Side-chain swaps in a nanobody against an ABM domain-containing protein

The target is an ABM domain-containing protein from Acidimicrobiales, possibly one domain of it: MGFIQVLEIKTSNYGEFEALHEQWLAETTGTRTVVSERICRDRDQPDTYVVIVEFPSYEEAMKNNDLPATATIADGMAAIADQPPTFRNLDLIRTD

The starting nanobody, numbered sequentially along its chain: EVQLLESGGGLVQPGGSLRLSCAASGRPISYYVMAWFRQAPGKERELVSEILYKGTTNYADSVKGRFTISRDNSKNTLYLQMNSLKPEDTAVYYCNAQWYTPFQATDYWGQGTLVTVSS

Modelled complex:
Amino acid sequence: MGFIQVLEIKTSNYGEFEALHEQWLAETTGTRTVVSERICRDRDQPDTYVVIVEFPSYEEAMKNNDLPATATIADGMAAIADQPPTFRNLDLIRTD
Amino acid sequence: EVQLLESGGGLVQPGGSLRLSCAASGRPISYYVMAWFRQAPGKERELVSEILYKGTTNYADSVKGRFTISRDNSKNTLYLQMNSLKPEDTAVYYCNAQWYTPFQATDYWGQGTLVTVSS
Repeated sequence: MGFIQVLEIKTSNYGEFEALHEQWLAETTGTRTVVSERICRDRDQPDTYVVIVEFPSYEEAMKNNDLPATATIADGMAAIADQPPTFRNLDLIRTD
Repeated sequence: EVQLLESGGGLVQPGGSLRLSCAASGRPISYYVMAWFRQAPGKERELVSEILYKGTTNYADSVKGRFTISRDNSKNTLYLQMNSLKPEDTAVYYCNAQWYTPFQATDYWGQGTLVTVSS
């Protein structure tokens, strides 16, 4: 059963995060374990974005976490963000 | 993948000091946002202090001015200097390492070290 992570990112410049994400997508074509990803802007809270990412399992998410390209992107986060996101780890128990 | 081991806890009188250490192995702590959390009996775990990528430090209001977080990348060790300790600081203290990108975050926890502030 799938694994979902939900991240909340507070930023006045989401474009910088988006640029890192696009770089990662290019570098991990064929190797990343992400099933799907939805990026949302909070309608009620300014400068607040929610990223919903699905993996086949927690173990596959950890493989994604260990990809060399992911480390490069994590280093890029230090250049553009100081504050970490909040996040939740969720087991998918039903899809309709 | 990173393993964290806290030490330096113990029994101390009010007004005393302790220095907690968190030794990391497996990966360099420069790779993570590092933090101290604590959990008092019957209470939820709470953030005490954190040190971010750019060196910015944050503290819970209850410990500002008394506690200092620091890290030594060459020793792969995070520290918490705790001064002017109060009975309400009694808790198990946990080291935390967070790693993240725009689309994934993971954290790692130590086993904890007990601090008791009591006369």

All structures and binding effects described here are computed predictions, not measurements.

Problem: In the binder's CDR3, A105 lies against target F87 and makes a backbone hydrogen bond to target Q5. What does A105->F do?

Solution: The swap is predicted to strengthen binding, and this becomes the working design. F105 has no lasting contact with the target, but the pose shifts. Binder Y53 gains target A81, Q83 and P84, while binder Q98 loses F87 and W99 loses N65 and T70. The benefit probably comes from this repositioning.

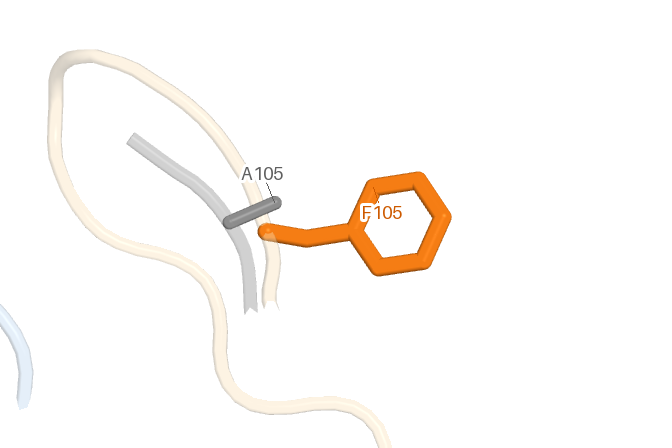
A105->F, with the old side chain gray, the new one orange and no target residue near enough to draw (target residues are blue in close-ups). In every panel, a dashed line is a polar contact in that particular model; only those that persist from model to model count as bonds in the text.

Problem: Binder W99, in CDR3, rests on the target's helical A71 and A74 and hydrogen-bonds to D75. How does W99->Y fare?

Solution: Predicted binding weakens sharply, so W99 stays. The variant has no reliable pose from which to read contacts. Tyrosine is also aromatic and can donate a hydrogen bond, so the trouble may lie in how the smaller ring fits this particular version of CDR3.

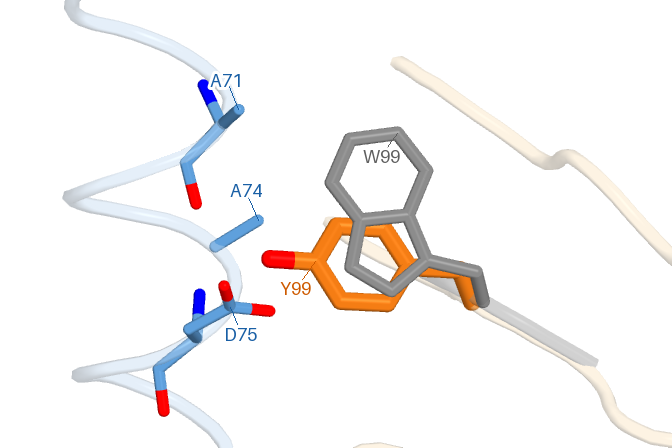
W99->Y beside target A71, A74 and D75.

Problem: In CDR2, binder K54 touches A81 and D82 in a target loop. What follows from K54->R?

Solution: The swap is predicted to weaken binding greatly and is dropped. No dependable pose emerges. Both residues are positive, so arginine's broad, flat tip may simply fit less well than lysine's slender one.

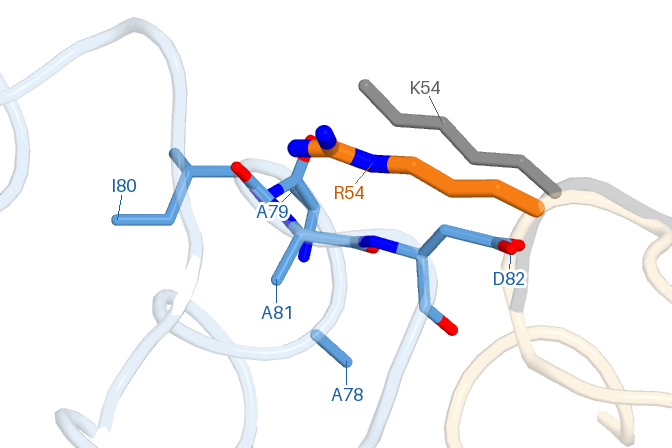
K54->R near target A78, A79, I80, A81 and D82.

Problem: Binder Y53, also in CDR2, covers target A78, A81, Q83 and P84, where a helix gives way to a loop. What is the effect of Y53->D?

Solution: Modelled binding is far weaker, and Y53 is kept. The complex cannot be placed with confidence. Aspartate probably covers too little of this largely nonpolar patch, and it would bring a negative charge near target D82.

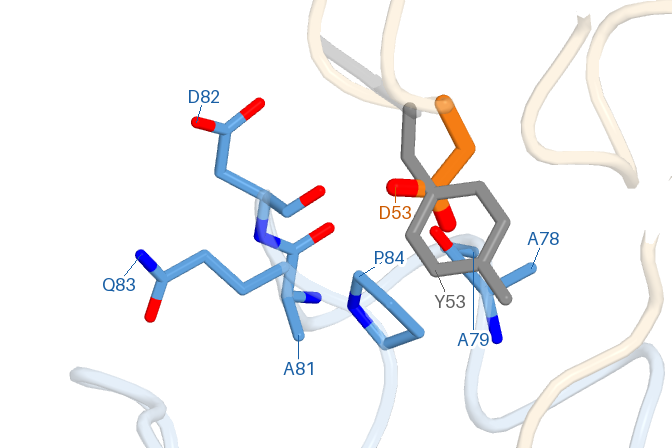
Y53->D with target A78, A79 and A81 through P84.

Problem: Binder Y100, in CDR3, sits against target P84, P85 and F87. What happens with Y100->M?

Solution: A large weakening of binding is predicted, and the working design stands. The binder adopts a different pose, with M100 touching target M77 instead. Prolines and phenylalanine pair well with aromatic rings, and a flexible chain, though hydrophobic, apparently cannot stand in for one.

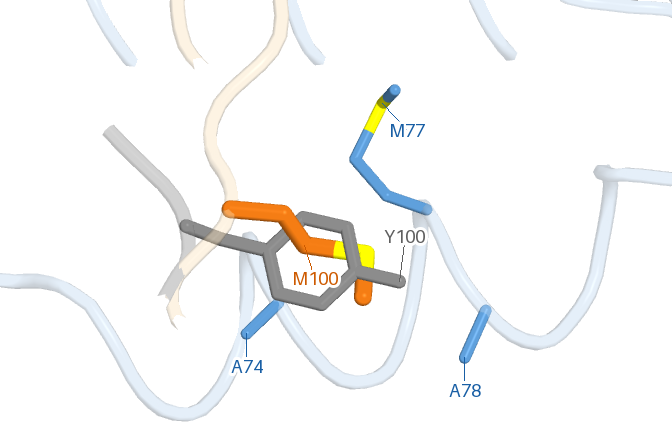
Y100->M near target A74, M77 and A78.

Problem: Starting again from Y100 against target P84, P85 and F87, how does Y100->Q compare?

Solution: This swap is also predicted to weaken binding severely and is set aside. The pose is uncertain. A polar amide is likely a poor replacement for a ring on such a nonpolar surface.

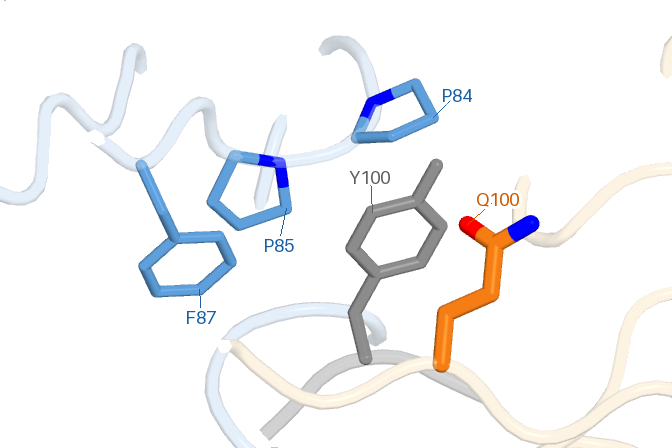
Y100->Q beside target P84, P85 and F87.

Problem: Binder Y53 still spans target A78, A81, Q83 and P84. What comes of Y53->N?

Solution: Computed binding is much weaker, so tyrosine remains. There is no trustworthy pose. Asparagine is about the size of aspartate but neutral, which suggests that losing the ring matters even when no charge is added.

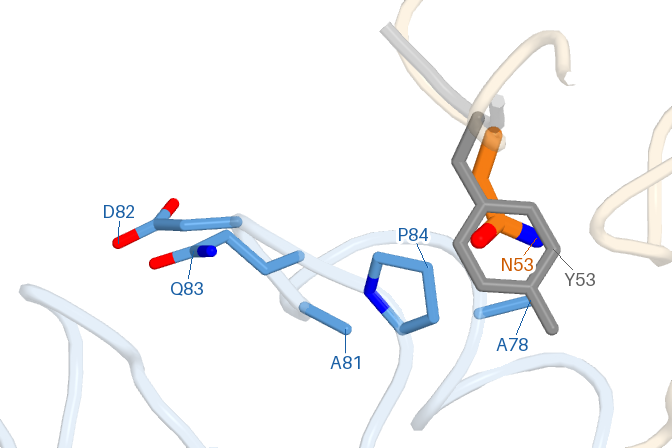
Y53->N with target A78, A81, D82, Q83 and P84.

Problem: In CDR3, binder P102 touches the target's helical A74. What does P102->L change?

Solution: Predicted binding is about the same, and the working design keeps proline. L102 reaches L7 on a target strand in place of A74, and binder K54 picks up target I80. One nonpolar contact seems to be traded for another of similar worth.

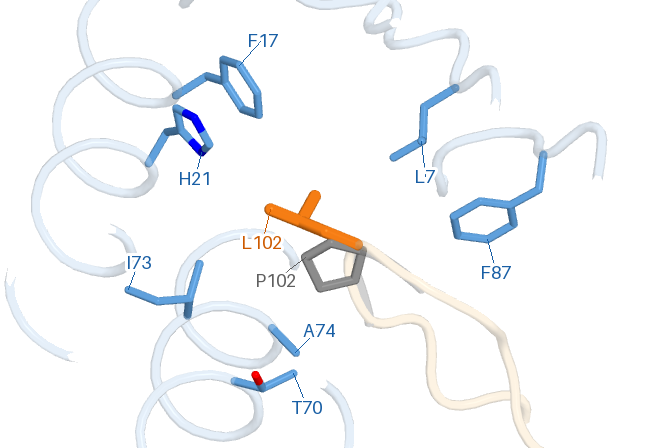
P102->L among target L7, F17, H21, T70, I73, A74 and F87.

Problem: Binder Y31, in CDR1, leans on the target's helical D75. How does Y31->I turn out?

Solution: The swap is predicted to weaken binding substantially and is not kept. No convincing pose is found. A short, branched hydrocarbon may be a poorer neighbor for an aspartate than tyrosine's long, partly polar side chain.

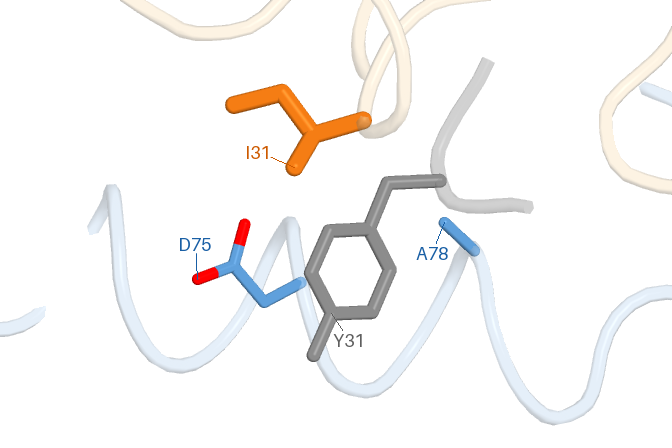
Y31->I near target D75 and A78.

Problem: Returning to binder Y100 and its partners, target P84, P85 and F87, what does Y100->R do?

Solution: Binding is expected to weaken heavily, so Y100 stays. The pose is again unresolved. Arginine has a flat end, but it probably pays a price for shedding water on a patch with no opposite charge.

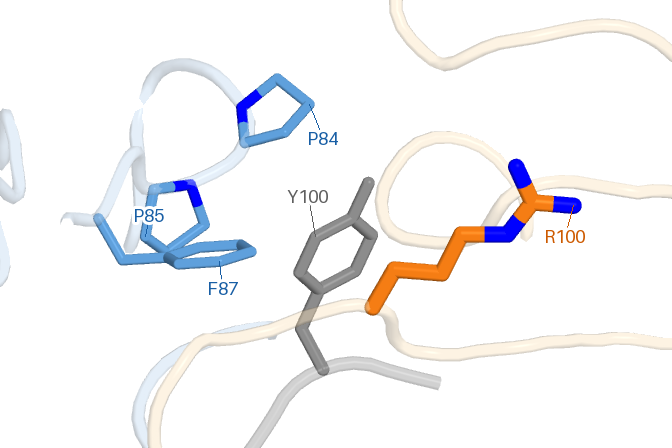
Y100->R beside target P84, P85 and F87.

Problem: With binder Y31 lying against target D75, what is the result of Y31->K?

Solution: The trial is predicted to weaken binding by a wide margin, and Y31 is retained. K31 does form a salt bridge with D75, but the pose shifts. Binder Y100 gains target M77 and a hydrogen bond to the Q83 backbone, and binder T101 gains I73, while binder Y53 loses A81, Q83 and P84. These gains apparently cannot repay that loss, and tyrosine at 31 may help hold the more favorable pose.

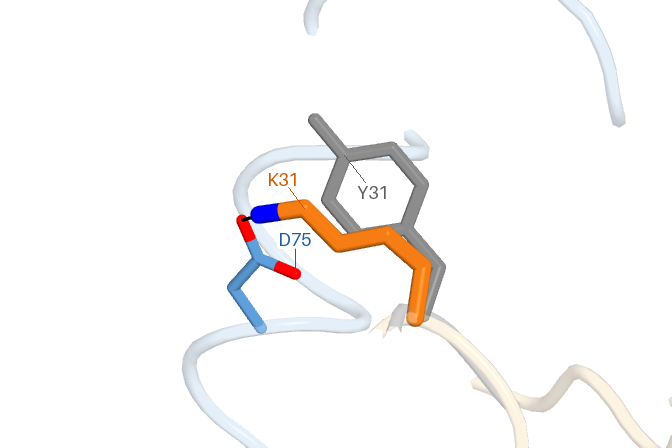
Y31->K next to target D75.

Problem: Binder Y53 lies across target A78, A81, Q83 and P84. Where does Y53->V lead?

Solution: It leads to a steep drop in predicted binding and is discarded. The variant has no well-defined pose. Charged, polar and now hydrophobic replacements all fall short, so the patch seems to need the reach and broad face of a ring.

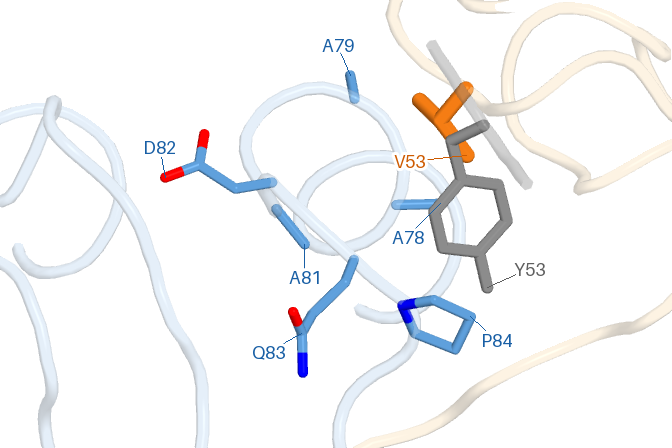
Y53->V with target A78, A79 and A81 through P84.

Problem: Binder F105, in CDR3, has no persistent partner on the target. What does F105->K bring?

Solution: The swap is predicted to strengthen binding, and the working design now carries K105. The lysine only grazes target F87, so contacts do not explain the gain. It may suit an exposed position better than a hydrophobic ring, or it may influence the shape of CDR3.

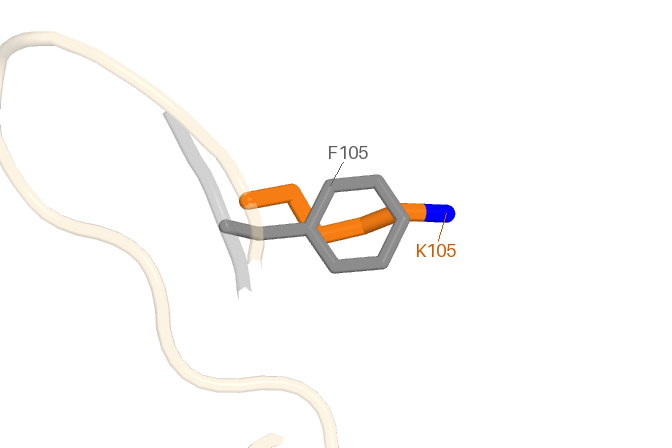
F105->K, with no target residue close enough to draw.

Problem: In CDR1, binder S30 just brushes the target's helical A78. How does S30->F fare?

Solution: Modelled binding weakens markedly, and serine stays. F30 makes only the same faint contact. Over in CDR3, binder F103 gains target Q5, but binder Q104 loses M62 and its hydrogen bond to N65. The added bulk may disturb the fit elsewhere while earning nothing locally.

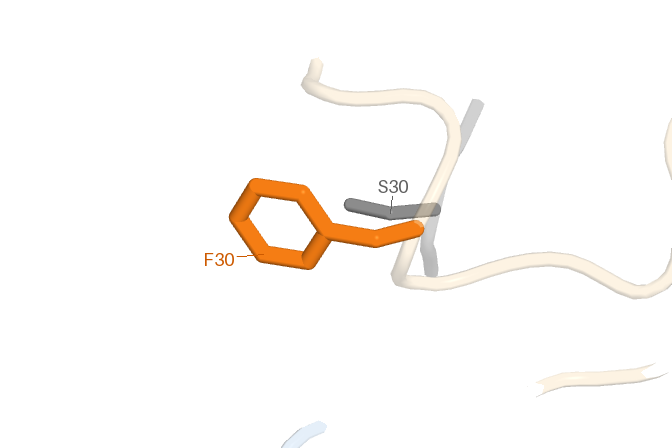
S30->F, with no target residue in drawing range.

Problem: Binder Y100 continues to rest on target P84, P85 and F87. What happens with Y100->F?

Solution: The swap is predicted to leave binding essentially unchanged, and the working design keeps tyrosine. F100 holds the same partners, although binder Y53 loses a backbone hydrogen bond with target D82 and binder T56 also loses its hydrogen bond to D82. Set beside methionine, glutamine and arginine, this suggests that the ring matters and the hydroxyl is dispensable.

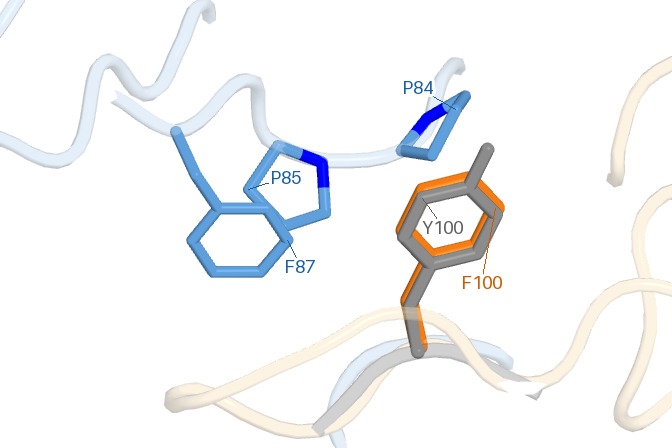
Y100->F beside target P84, P85 and F87.

Problem: Binder W99 touches target A71 and A74 and hydrogen-bonds to D75. What does W99->Y do in the working design with K105?

Solution: Here the swap is predicted to strengthen binding, and it is carried forward. Y99 gives up A71 but keeps A74 and a hydrogen bond to D75, which does not by itself explain the gain. The earlier W99->Y variant differs only in having F105, so the two positions appear to be coupled, perhaps through the conformation of CDR3.

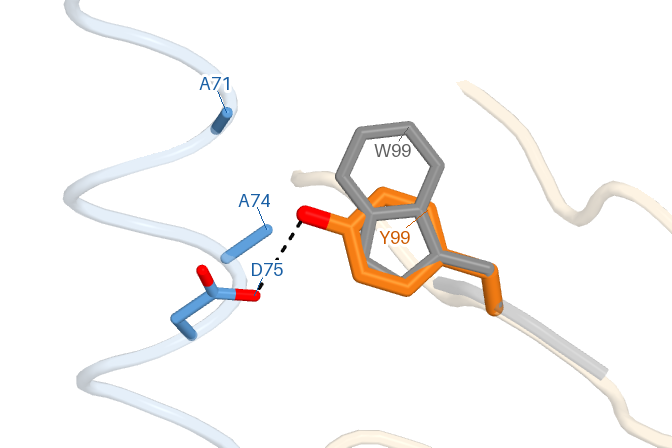
W99->Y in the K105 design, beside target A71, A74 and D75.

The best design overall combines W99->Y with A105->K, the latter reached by way of phenylalanine. It is predicted to bind far more strongly than the start, with a confidently modelled interface. Its sequence is: EVQLLESGGGLVQPGGSLRLSCAASGRPISYYVMAWFRQAPGKERELVSEILYKGTTNYADSVKGRFTISRDNSKNTLYLQMNSLKPEDTAVYYCNAQYYTPFQKTDYWGQGTLVTVSS

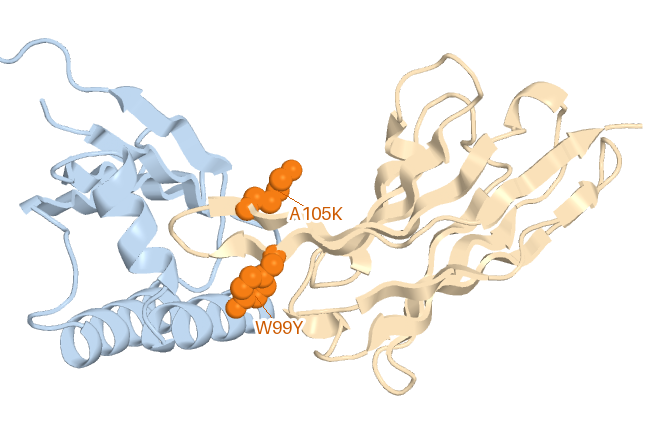
The final complex, with the target pale blue, the binder pale orange and the side chains that differ from the start as orange spheres.

The predictions favor aromatic rings on the target's loop and the structure flanking it. Binder position 53 does best with tyrosine across target A78, A81, Q83 and P84, and position 100 takes tyrosine or phenylalanine against P84, P85 and F87. Nearby, lysine is preferred to arginine at binder 54, beside target I80 and A81.

Around target D75, the favored arrangement has binder Y31 resting against it and Y99 hydrogen-bonding to it. Tyrosine beats tryptophan at 99 with lysine at 105, a position that itself hardly meets the target. Binder 102 accepts proline or leucine.

Other contacts in the final model are untested by swaps. Binder R27 forms a salt bridge with target D75, T101 and Q104 hydrogen-bond to N65, and F103 nestles against W24, F55, N64 and T70.

The predictions argue against small side chains at binder 53, nonaromatic ones at 100, isoleucine or lysine at 31, phenylalanine at 30, and pairing Y99 with F105. They favor preserving the overall pose over adding a single attractive contact, and retesting a swap once its surroundings have changed.